Engineer: The target is a transcription regulator TrmB N-terminal domain-containing protein from Candidatus Lokiarchaeota archaeon: MQQDLRSFSYKGRGSFEPNVDIKEFLFQIIEKSGPITRGEIKELTNIPRTTIYDTIVKLILMKKIKKFTVSNKKRGRPKVYYKIIK

The starting nanobody, numbered sequentially along its chain, is: QVQLQESGGGLVQAGGSLRLSCAASEHLDSFNILGWFRQAPGKEREFVAAINKINGRTYYADSVKGRFTISRDNAKRTQYLQMSSLKPEDTAVYYCAARIGLRFSKDPEDYDYWGQGTQVTVSS

Computed backbone of the complex, before any changes:
Amino acid sequence: MQQDLRSFSYKGRGSFEPNVDIKEFLFQIIEKSGPITRGEIKELTNIPRTTIYDTIVKLILMKKIKKFTVSNKKRGRPKVYYKIIK
Amino acid sequence: QVQLQESGGGLVQAGGSLRLSCAASEHLDSFNILGWFRQAPGKEREFVAAINKINGRTYYADSVKGRFTISRDNAKRTQYLQMSSLKPEDTAVYYCAARIGLRFSKDPEDYDYWGQGTQVTVSS
């Protein structure tokens, strides 16, 4: 299926247009695969980590997604998950 | 404040069967991946089996595929690991684990909550 849902990988596919619809693309990833971490988004999409972070901040400000923290780490690096707001 | 509690471990002869249970103190609906890991003395904790609560998909380590079956009872907030055709190399402490995230992982560090472990010993 060749849906233009911006599901293409950022790095390996060349068909992703980075400055167009990236917020919608990451929103759809989080919608489909959430709860999900930034590391997992990087693995799925190969989008640069800084771009992922900046886009997530925008989606949170738009109240489309939220984050929550799970402490399963001993050294203060909490795991952060993202999911859509219903 | 999620607590996982394993039960059902023990001593069994090679070729035998054992069923491990894992009960959660909170709703299983708070987790998307429920799994089992095991750790033999002097070895690192290794993946055994997992189940995705949402779509029911199961995952098994190659070493247990065909012998172990993971399942859930939603009404009892309990997951089970049915172990059959047990071998001495299955001897280990077995741990129940839960992952909030939706994606399957074999990596123990990706699991968010853990039980205390139950010993399984398979004699020759």

Analyst: All structures and binding outcomes here come from computed models of the complex, not from measurements.

Engineer: The first variant is I100→V/L102→Q/S105→H/Y111→I, all in CDR3. The starting design has no reliable placement, so its contacts are unknown. Is this predicted to harm or help the complex?

Analyst: It helps, and becomes the parent. V100 rests against target P35, F68 and Y81, Q102 hydrogen-bonds to the backbone of target K32 and G34, H105 hydrogen-bonds to target E40, and I111 grazes target K79. The new hydrogen bonds may orient the loop, though no swap can be credited alone.

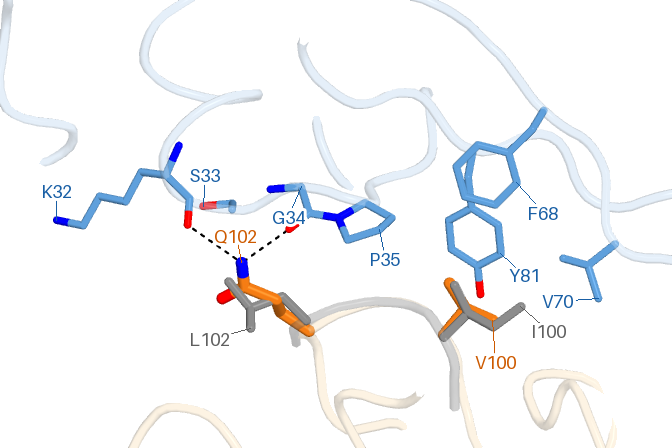
I100→V/L102→Q near target K32 to P35, F68 and Y81, with old side chains gray, new ones orange and target residues blue. The close-ups each come from a single predicted structure, whose polar contacts are dashed; the description keeps to bonds found in a majority of the models.

Engineer: In S30→D/G101→A/Q102→L/I111→Y, the old Q102 bonds to the target backbone, G101 and I111 make only faint contact, and S30 makes no steady one. Is predicted binding preserved, improved or reduced?

Analyst: Sharply reduced, with no dependable placement. Leucine lacks glutamine's hydrogen-bonding amide, a plausible cause among several.

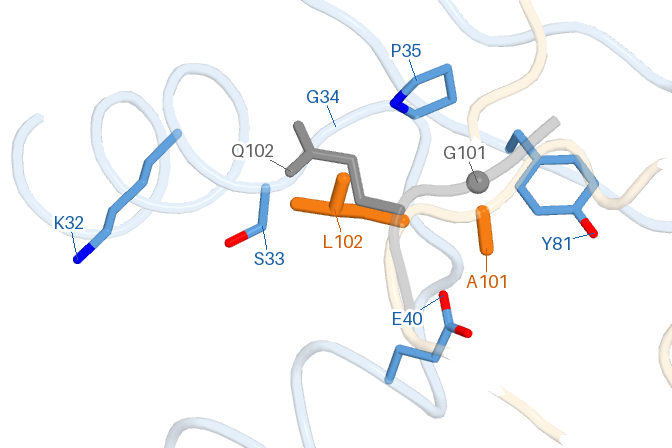
Q102→L/G101→A beside target K32, S33, G34 and P35.

Engineer: G101→M/Q102→W/H105→Y/D112→L changes the residues bonding to the target backbone and E40, plus D112, which salt-bridges target K79 and hydrogen-bonds to target Y81. Would it be expected to improve on the parent?

Analyst: No, it is a large setback, and the pose becomes uncertain. Replacing several polar partners with bulky, greasier groups probably undoes their bonding.

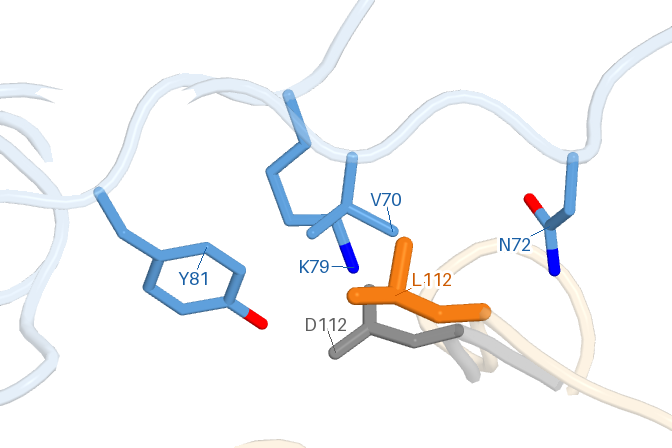
D112→L laid onto the parent's pose, by target V70, K79 and Y81.

Engineer: Take N32→Y/R103→P/E109→P/Y113→F. N32 in CDR1 brushes target P35, R103 salt-bridges target E43, the E109 backbone bonds to target K73, and Y113 leans on target V70. What happens to predicted affinity?

Analyst: It falls steeply, leaving no trustworthy pose. Proline restricts the backbone and lacks an amide hydrogen, so two of them may distort CDR3.

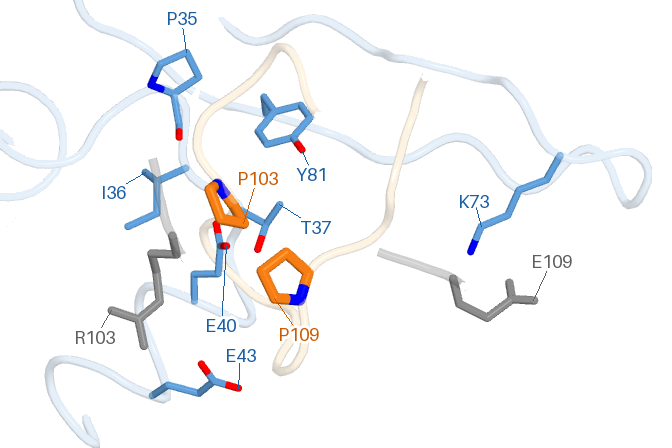
R103→P/E109→P overlaid on the parent's pose, with target E40, E43 and K73.

Engineer: V100→M/D112→Y replaces the valine against target P35, F68 and Y81, and the aspartate paired with target K79. Is that harmful or helpful in the model?

Analyst: Very harmful, and no clear binding mode remains. Tyrosine cannot keep the salt bridge, and either larger side chain might crowd target Y81.

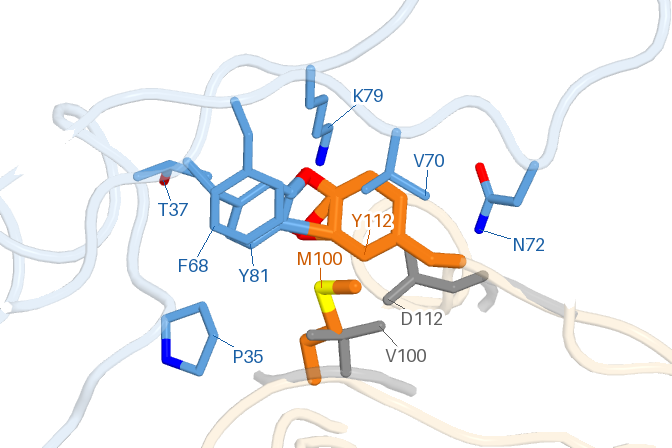
D112→Y/V100→M among target F68, V70, K79 and Y81.

Engineer: With G101→N/H105→D, the old glycine lightly touches target P35 and Y81, and the histidine bonds to target E40. Does predicted binding hold, improve or decline?

Analyst: It declines greatly, with the placement unresolved. Aspartate could repel target E40, and position 101 may need glycine's small size or flexibility.

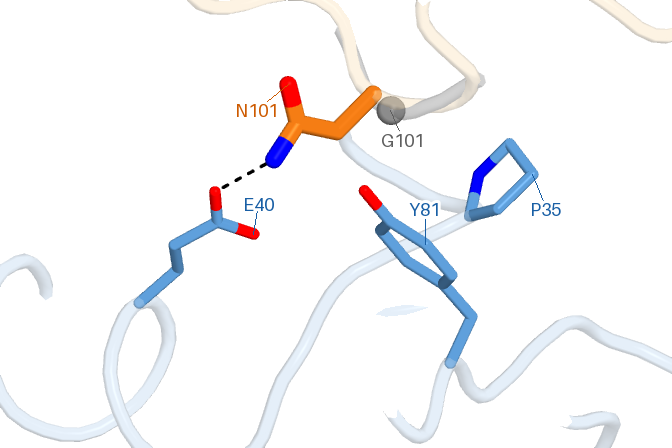
G101→N near target P35, E40 and Y81.

Engineer: E109→I/D110→K/I111→W/D112→Y rewrites a stretch holding target K73 and K79 through backbone hydrogen bonds and the D112 salt bridge. Would it give a better predicted binder?

Analyst: No, a much poorer one, without a convincing pose. Removing three acids and adding a lysine likely suits this positively charged target loop badly.

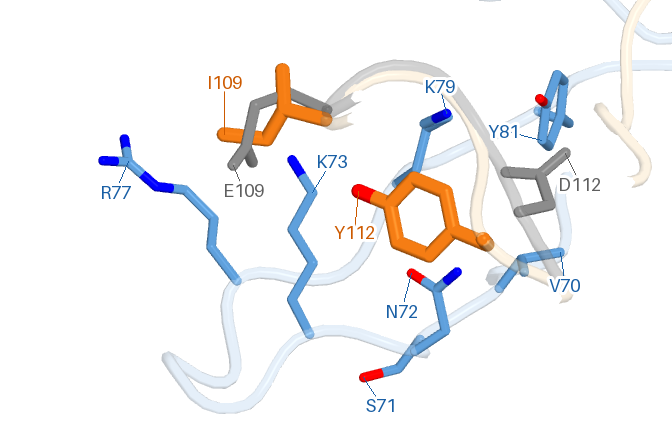
D112→Y/E109→I set on the parent's pose, beside target K73, R77 and K79.

Engineer: Consider N32→D/R99→Y/R103→A/I111→T. R99 and R103 salt-bridge target E40 and E43 respectively, while the other two make glancing contacts. What does this do to computed affinity?

Analyst: It lowers it greatly, and the contacts cannot be read reliably. Losing R99, which also hydrogen-bonds to target Y81, may matter, but that swap is not isolated.

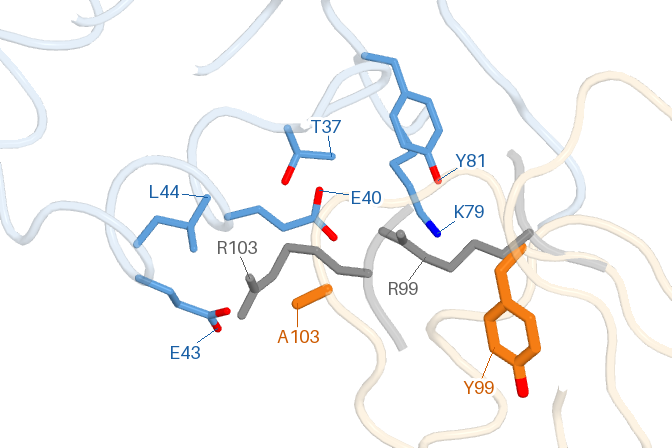
R99→Y/R103→A laid onto the parent's pose, with target E40, E43 and Y81.

Engineer: G101→S/H105→F/I111→L/Y113→H alters two light contacts, the histidine bonded to target E40 and the tyrosine on target V70. Does it harm or help the modelled complex?

Analyst: It harms it badly, and no firm pose emerges. Phenylalanine cannot supply histidine's hydrogen bond, and replacing the glycine may again contribute.

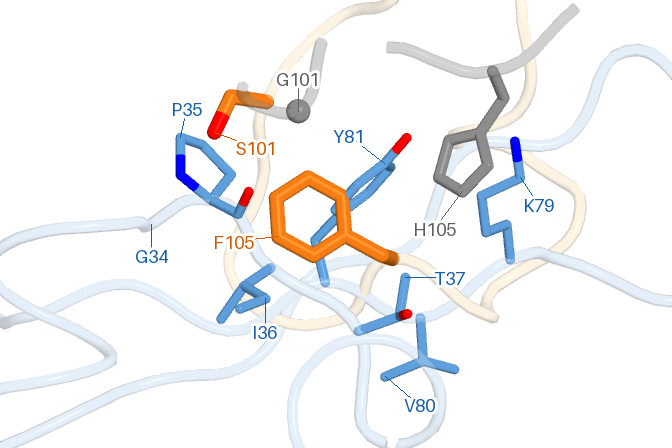
G101→S/H105→F superposed on the parent's pose, near target P35, I36 and Y81.

Engineer: In N32→W/N52→R/R103→L/E109→D, the old N32 grazes target P35, and N52 in CDR2 has no stable contact. R103 meets target E40, E43 and L44, and the E109 backbone bonds to target K73. Is predicted binding preserved, improved or reduced?

Analyst: Greatly improved, making this the new parent. W32 lies against target P35, and L103 against target I36 and E40. R52 only brushes target Q2, as D109 does target K79. Binder Q102 gains hydrogen bonds to the backbone of target S33 and P35, and binder Q1 gains one to target K73. Nonpolar packing around target P35 and I36 may explain the gain, and the salt bridge to target E43 appears dispensable.

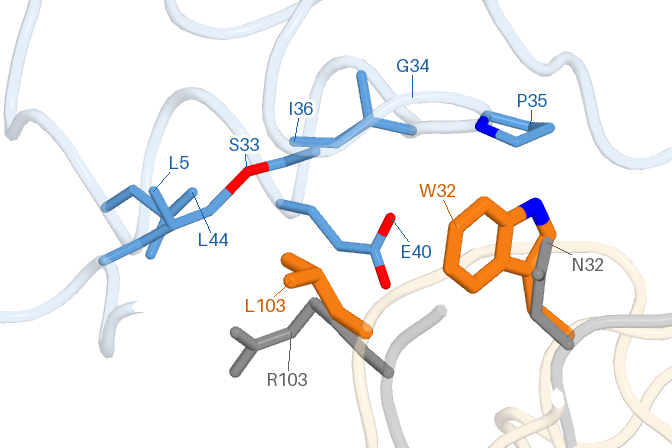
R103→L/N32→W beside target P35, I36, E40 and L44.

Engineer: D109→H/D112→T replaces one aspartate that skims target K79 and another that salt-bridges it while bonding to target Y81. Would the model favor this over the new parent?

Analyst: No, it is a major setback, with no credible placement. D112 is far more engaged, so its loss is the likelier cause.

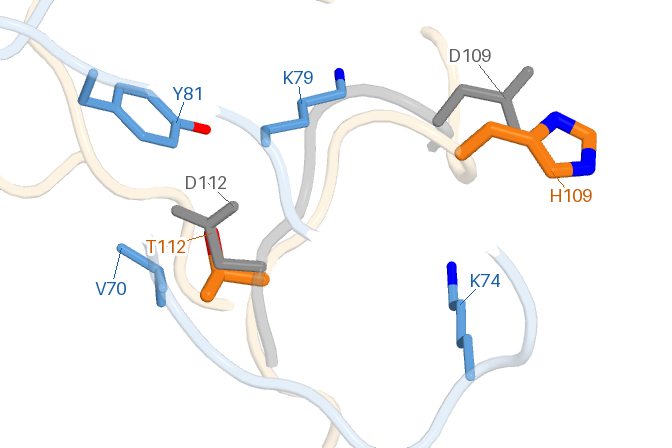
D112→T/D109→H near target V70, K79 and Y81.

Engineer: D109→E/Y113→H changes that same lightly engaged aspartate and the tyrosine resting on target V70. What happens to predicted affinity?

Analyst: Nothing meaningful, so the parent stays. The E109 backbone bonds to target R75, H113 skims target V70, S71 and N72, and binder Q1 loses its bond to target K73. Keeping an acid and a ring may be enough, or small effects may cancel.

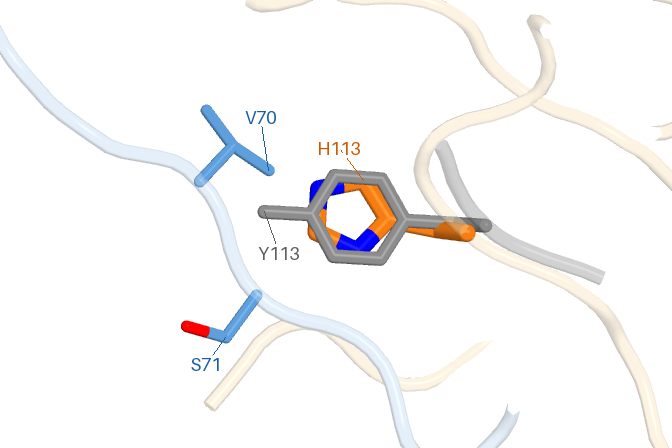
Y113→H next to target V70 and S71.

Engineer: G101→L/Y113→T replaces the glycine by target P35 and Y81, and again the tyrosine on target V70. Is it predicted to be harmful or helpful?

Analyst: Strongly harmful, leaving the pose in doubt. Every variant replacing G101 has fared badly, which suggests a tight space or a backbone shape suited to glycine. Losing the ring at 113 could also contribute.

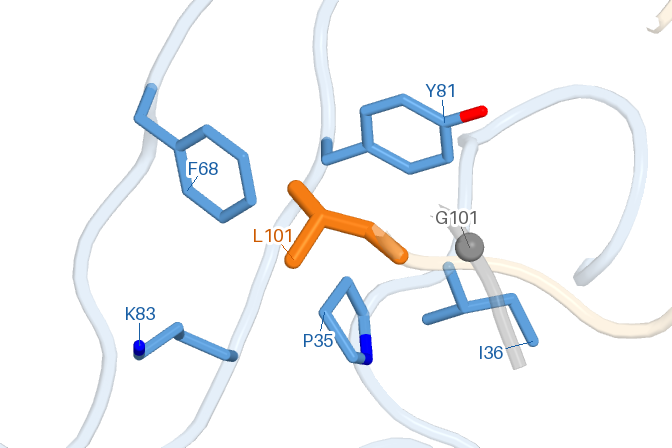
G101→L placed on the parent's pose, among target P35, F68 and Y81.

Engineer: In W32→N/V100→T/Q102→L/L103→S, the old W32, V100 and L103 cover target P35, F68 and I36 respectively, and Q102 bonds to the target backbone. Is modelled binding kept, strengthened or weakened?

Analyst: Much weakened, with no settled arrangement. The chemistry looks inverted, with polar groups at the packing positions and a nonpolar one at the hydrogen-bonding position.

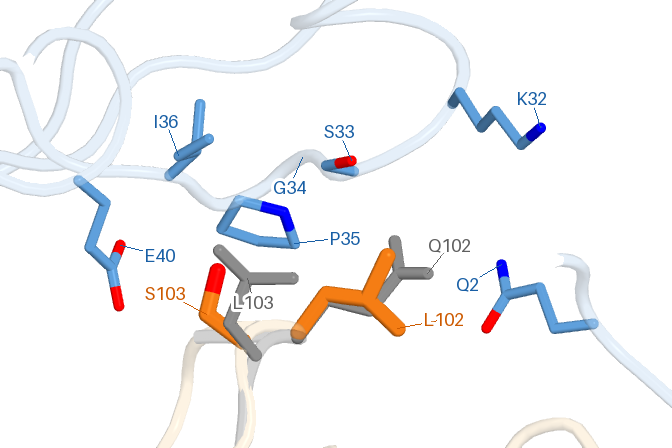
Q102→L/L103→S along target K32 to I36 and E40.

Engineer: Now N55→W/Q102→W/L103→Y/D109→Y. N55 has no consistent contact and D109 very little, while Q102 holds the target backbone and L103 sits on target I36 and E40. Would this be a predicted upgrade?

Analyst: No, it is far worse, and its placement is unreliable. Adjacent aromatics at 102 and 103 may be too bulky, and the glutamine amide is gone.

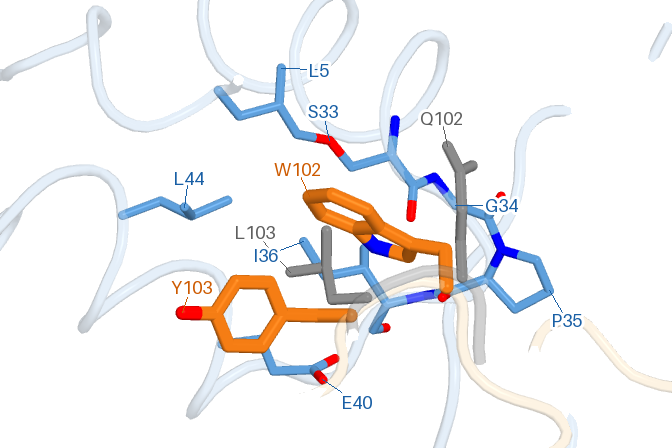
Q102→W/L103→Y overlaid on the parent's pose, by target S33, G34, I36 and E40.

Engineer: I33→Q/Y59→H changes residues in CDR1 and CDR2, neither in steady contact with the target. What does it do to expected affinity?

Analyst: It raises it, and this becomes the parent. Neither new residue touches the target steadily. Binder Q1 loses its bond to target K73, R99 its packing on target Y81, and V100 its packing on target V70. The contacts do not explain the gain.

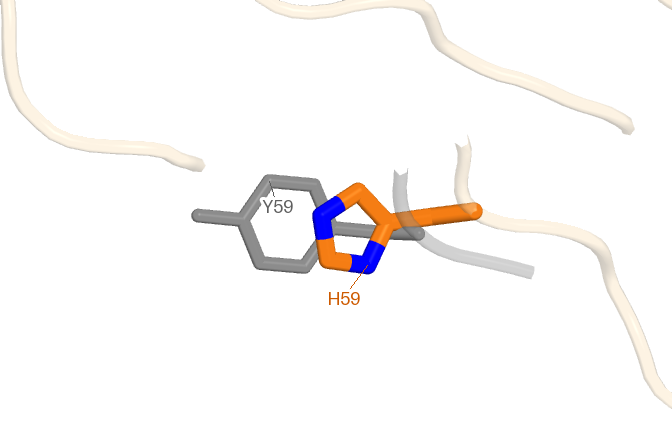
Y59→H, with no target residue close enough to draw.

Engineer: W32→H/Q102→S shrinks the ring on target P35 and the side chain bonding to the backbone of target K32 and G34. Is that harmful or helpful to the predicted complex?

Analyst: Harmful, though a pose survives. H32 still rests on target P35, and S102 touches target G34 and keeps the backbone-to-backbone bond with P35. The bonds to target K32 and G34 disappear, as does the one from R99 to target Y81. Serine is probably too short to stand in for glutamine, although the smaller ring may also cost something.

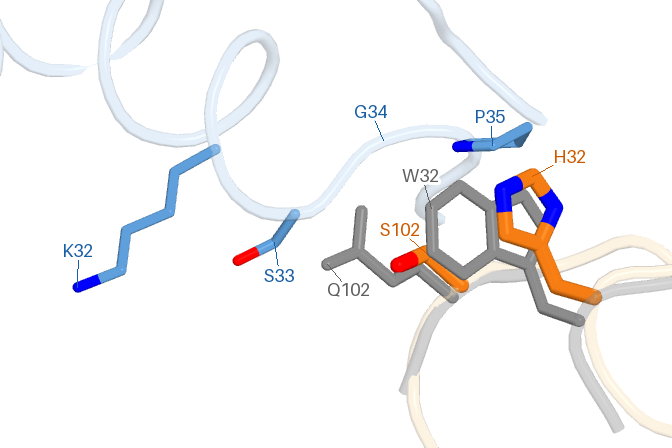
Q102→S/W32→H beside target K32, S33, G34 and P35.

Engineer: In S30→I/V100→T/Q102→F/L103→S, the old S30 has no lasting contact, V100 meets target F68 and Y81, Q102 bonds to the target backbone, and L103 meets target I36 and E40. Is computed binding preserved, improved or reduced?

Analyst: Heavily reduced, with no dependable pose. Phenylalanine cannot make the amide's hydrogen bonds, and threonine and serine probably weaken the packing on either side.

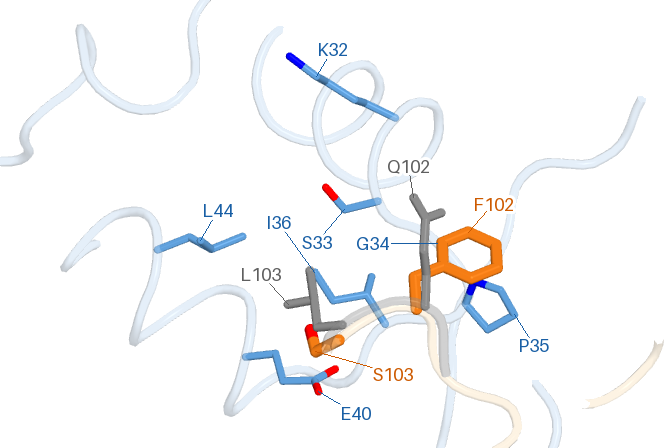
Q102→F/L103→S laid onto the parent's pose, near target K32, G34, I36 and E40.

Engineer: Which design is best overall?

Analyst: The one combining I100→V/L102→Q/S105→H/Y111→I, N32→W/N52→R/R103→L/E109→D and I33→Q/Y59→H. It has a confidently modelled interface and is predicted to bind far better than the start. Its sequence is: QVQLQESGGGLVQAGGSLRLSCAASEHLDSFWQLGWFRQAPGKEREFVAAIRKINGRTHYADSVKGRFTISRDNAKRTQYLQMSSLKPEDTAVYYCAARVGQLFHKDPDDIDYWGQGTQVTVSS

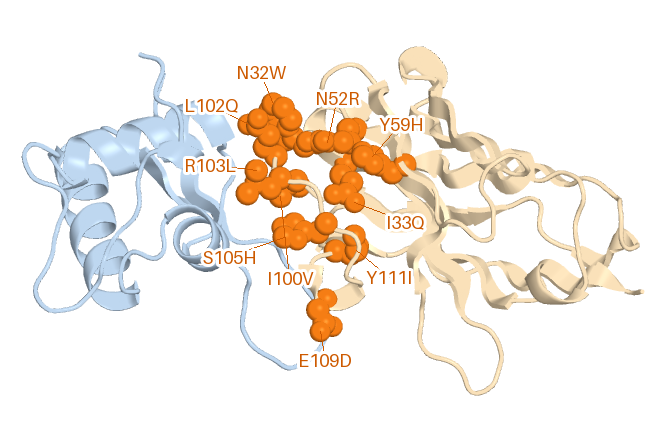
The whole final complex, with the target pale blue, the binder pale orange and side chains that differ from the start as orange spheres.

Engineer: What does this target want from a binder?

Analyst: The predictions favor an interface carried mainly by CDR3. Its polar anchors are glutamine at 102, reaching the backbone of the target's K32 to P35 stretch, arginine at 99 and histidine at 105 facing target E40, and aspartate at 112 engaging target K79 and Y81. The backbone of binder D110 also holds target K79.

For packing, they favor valine at 100 against target F68 and Y81, leucine at 103 against target I36, tryptophan at 32 on target P35, and a ring at 113 near target V70.

They disfavor replacing binder G101, Q102 or D112, putting prolines in CDR3, placing small polar residues at 100 and 103, and stripping acids from the stretch facing the target's lysines. Because the swaps all come in groups, each single-position preference remains an inference.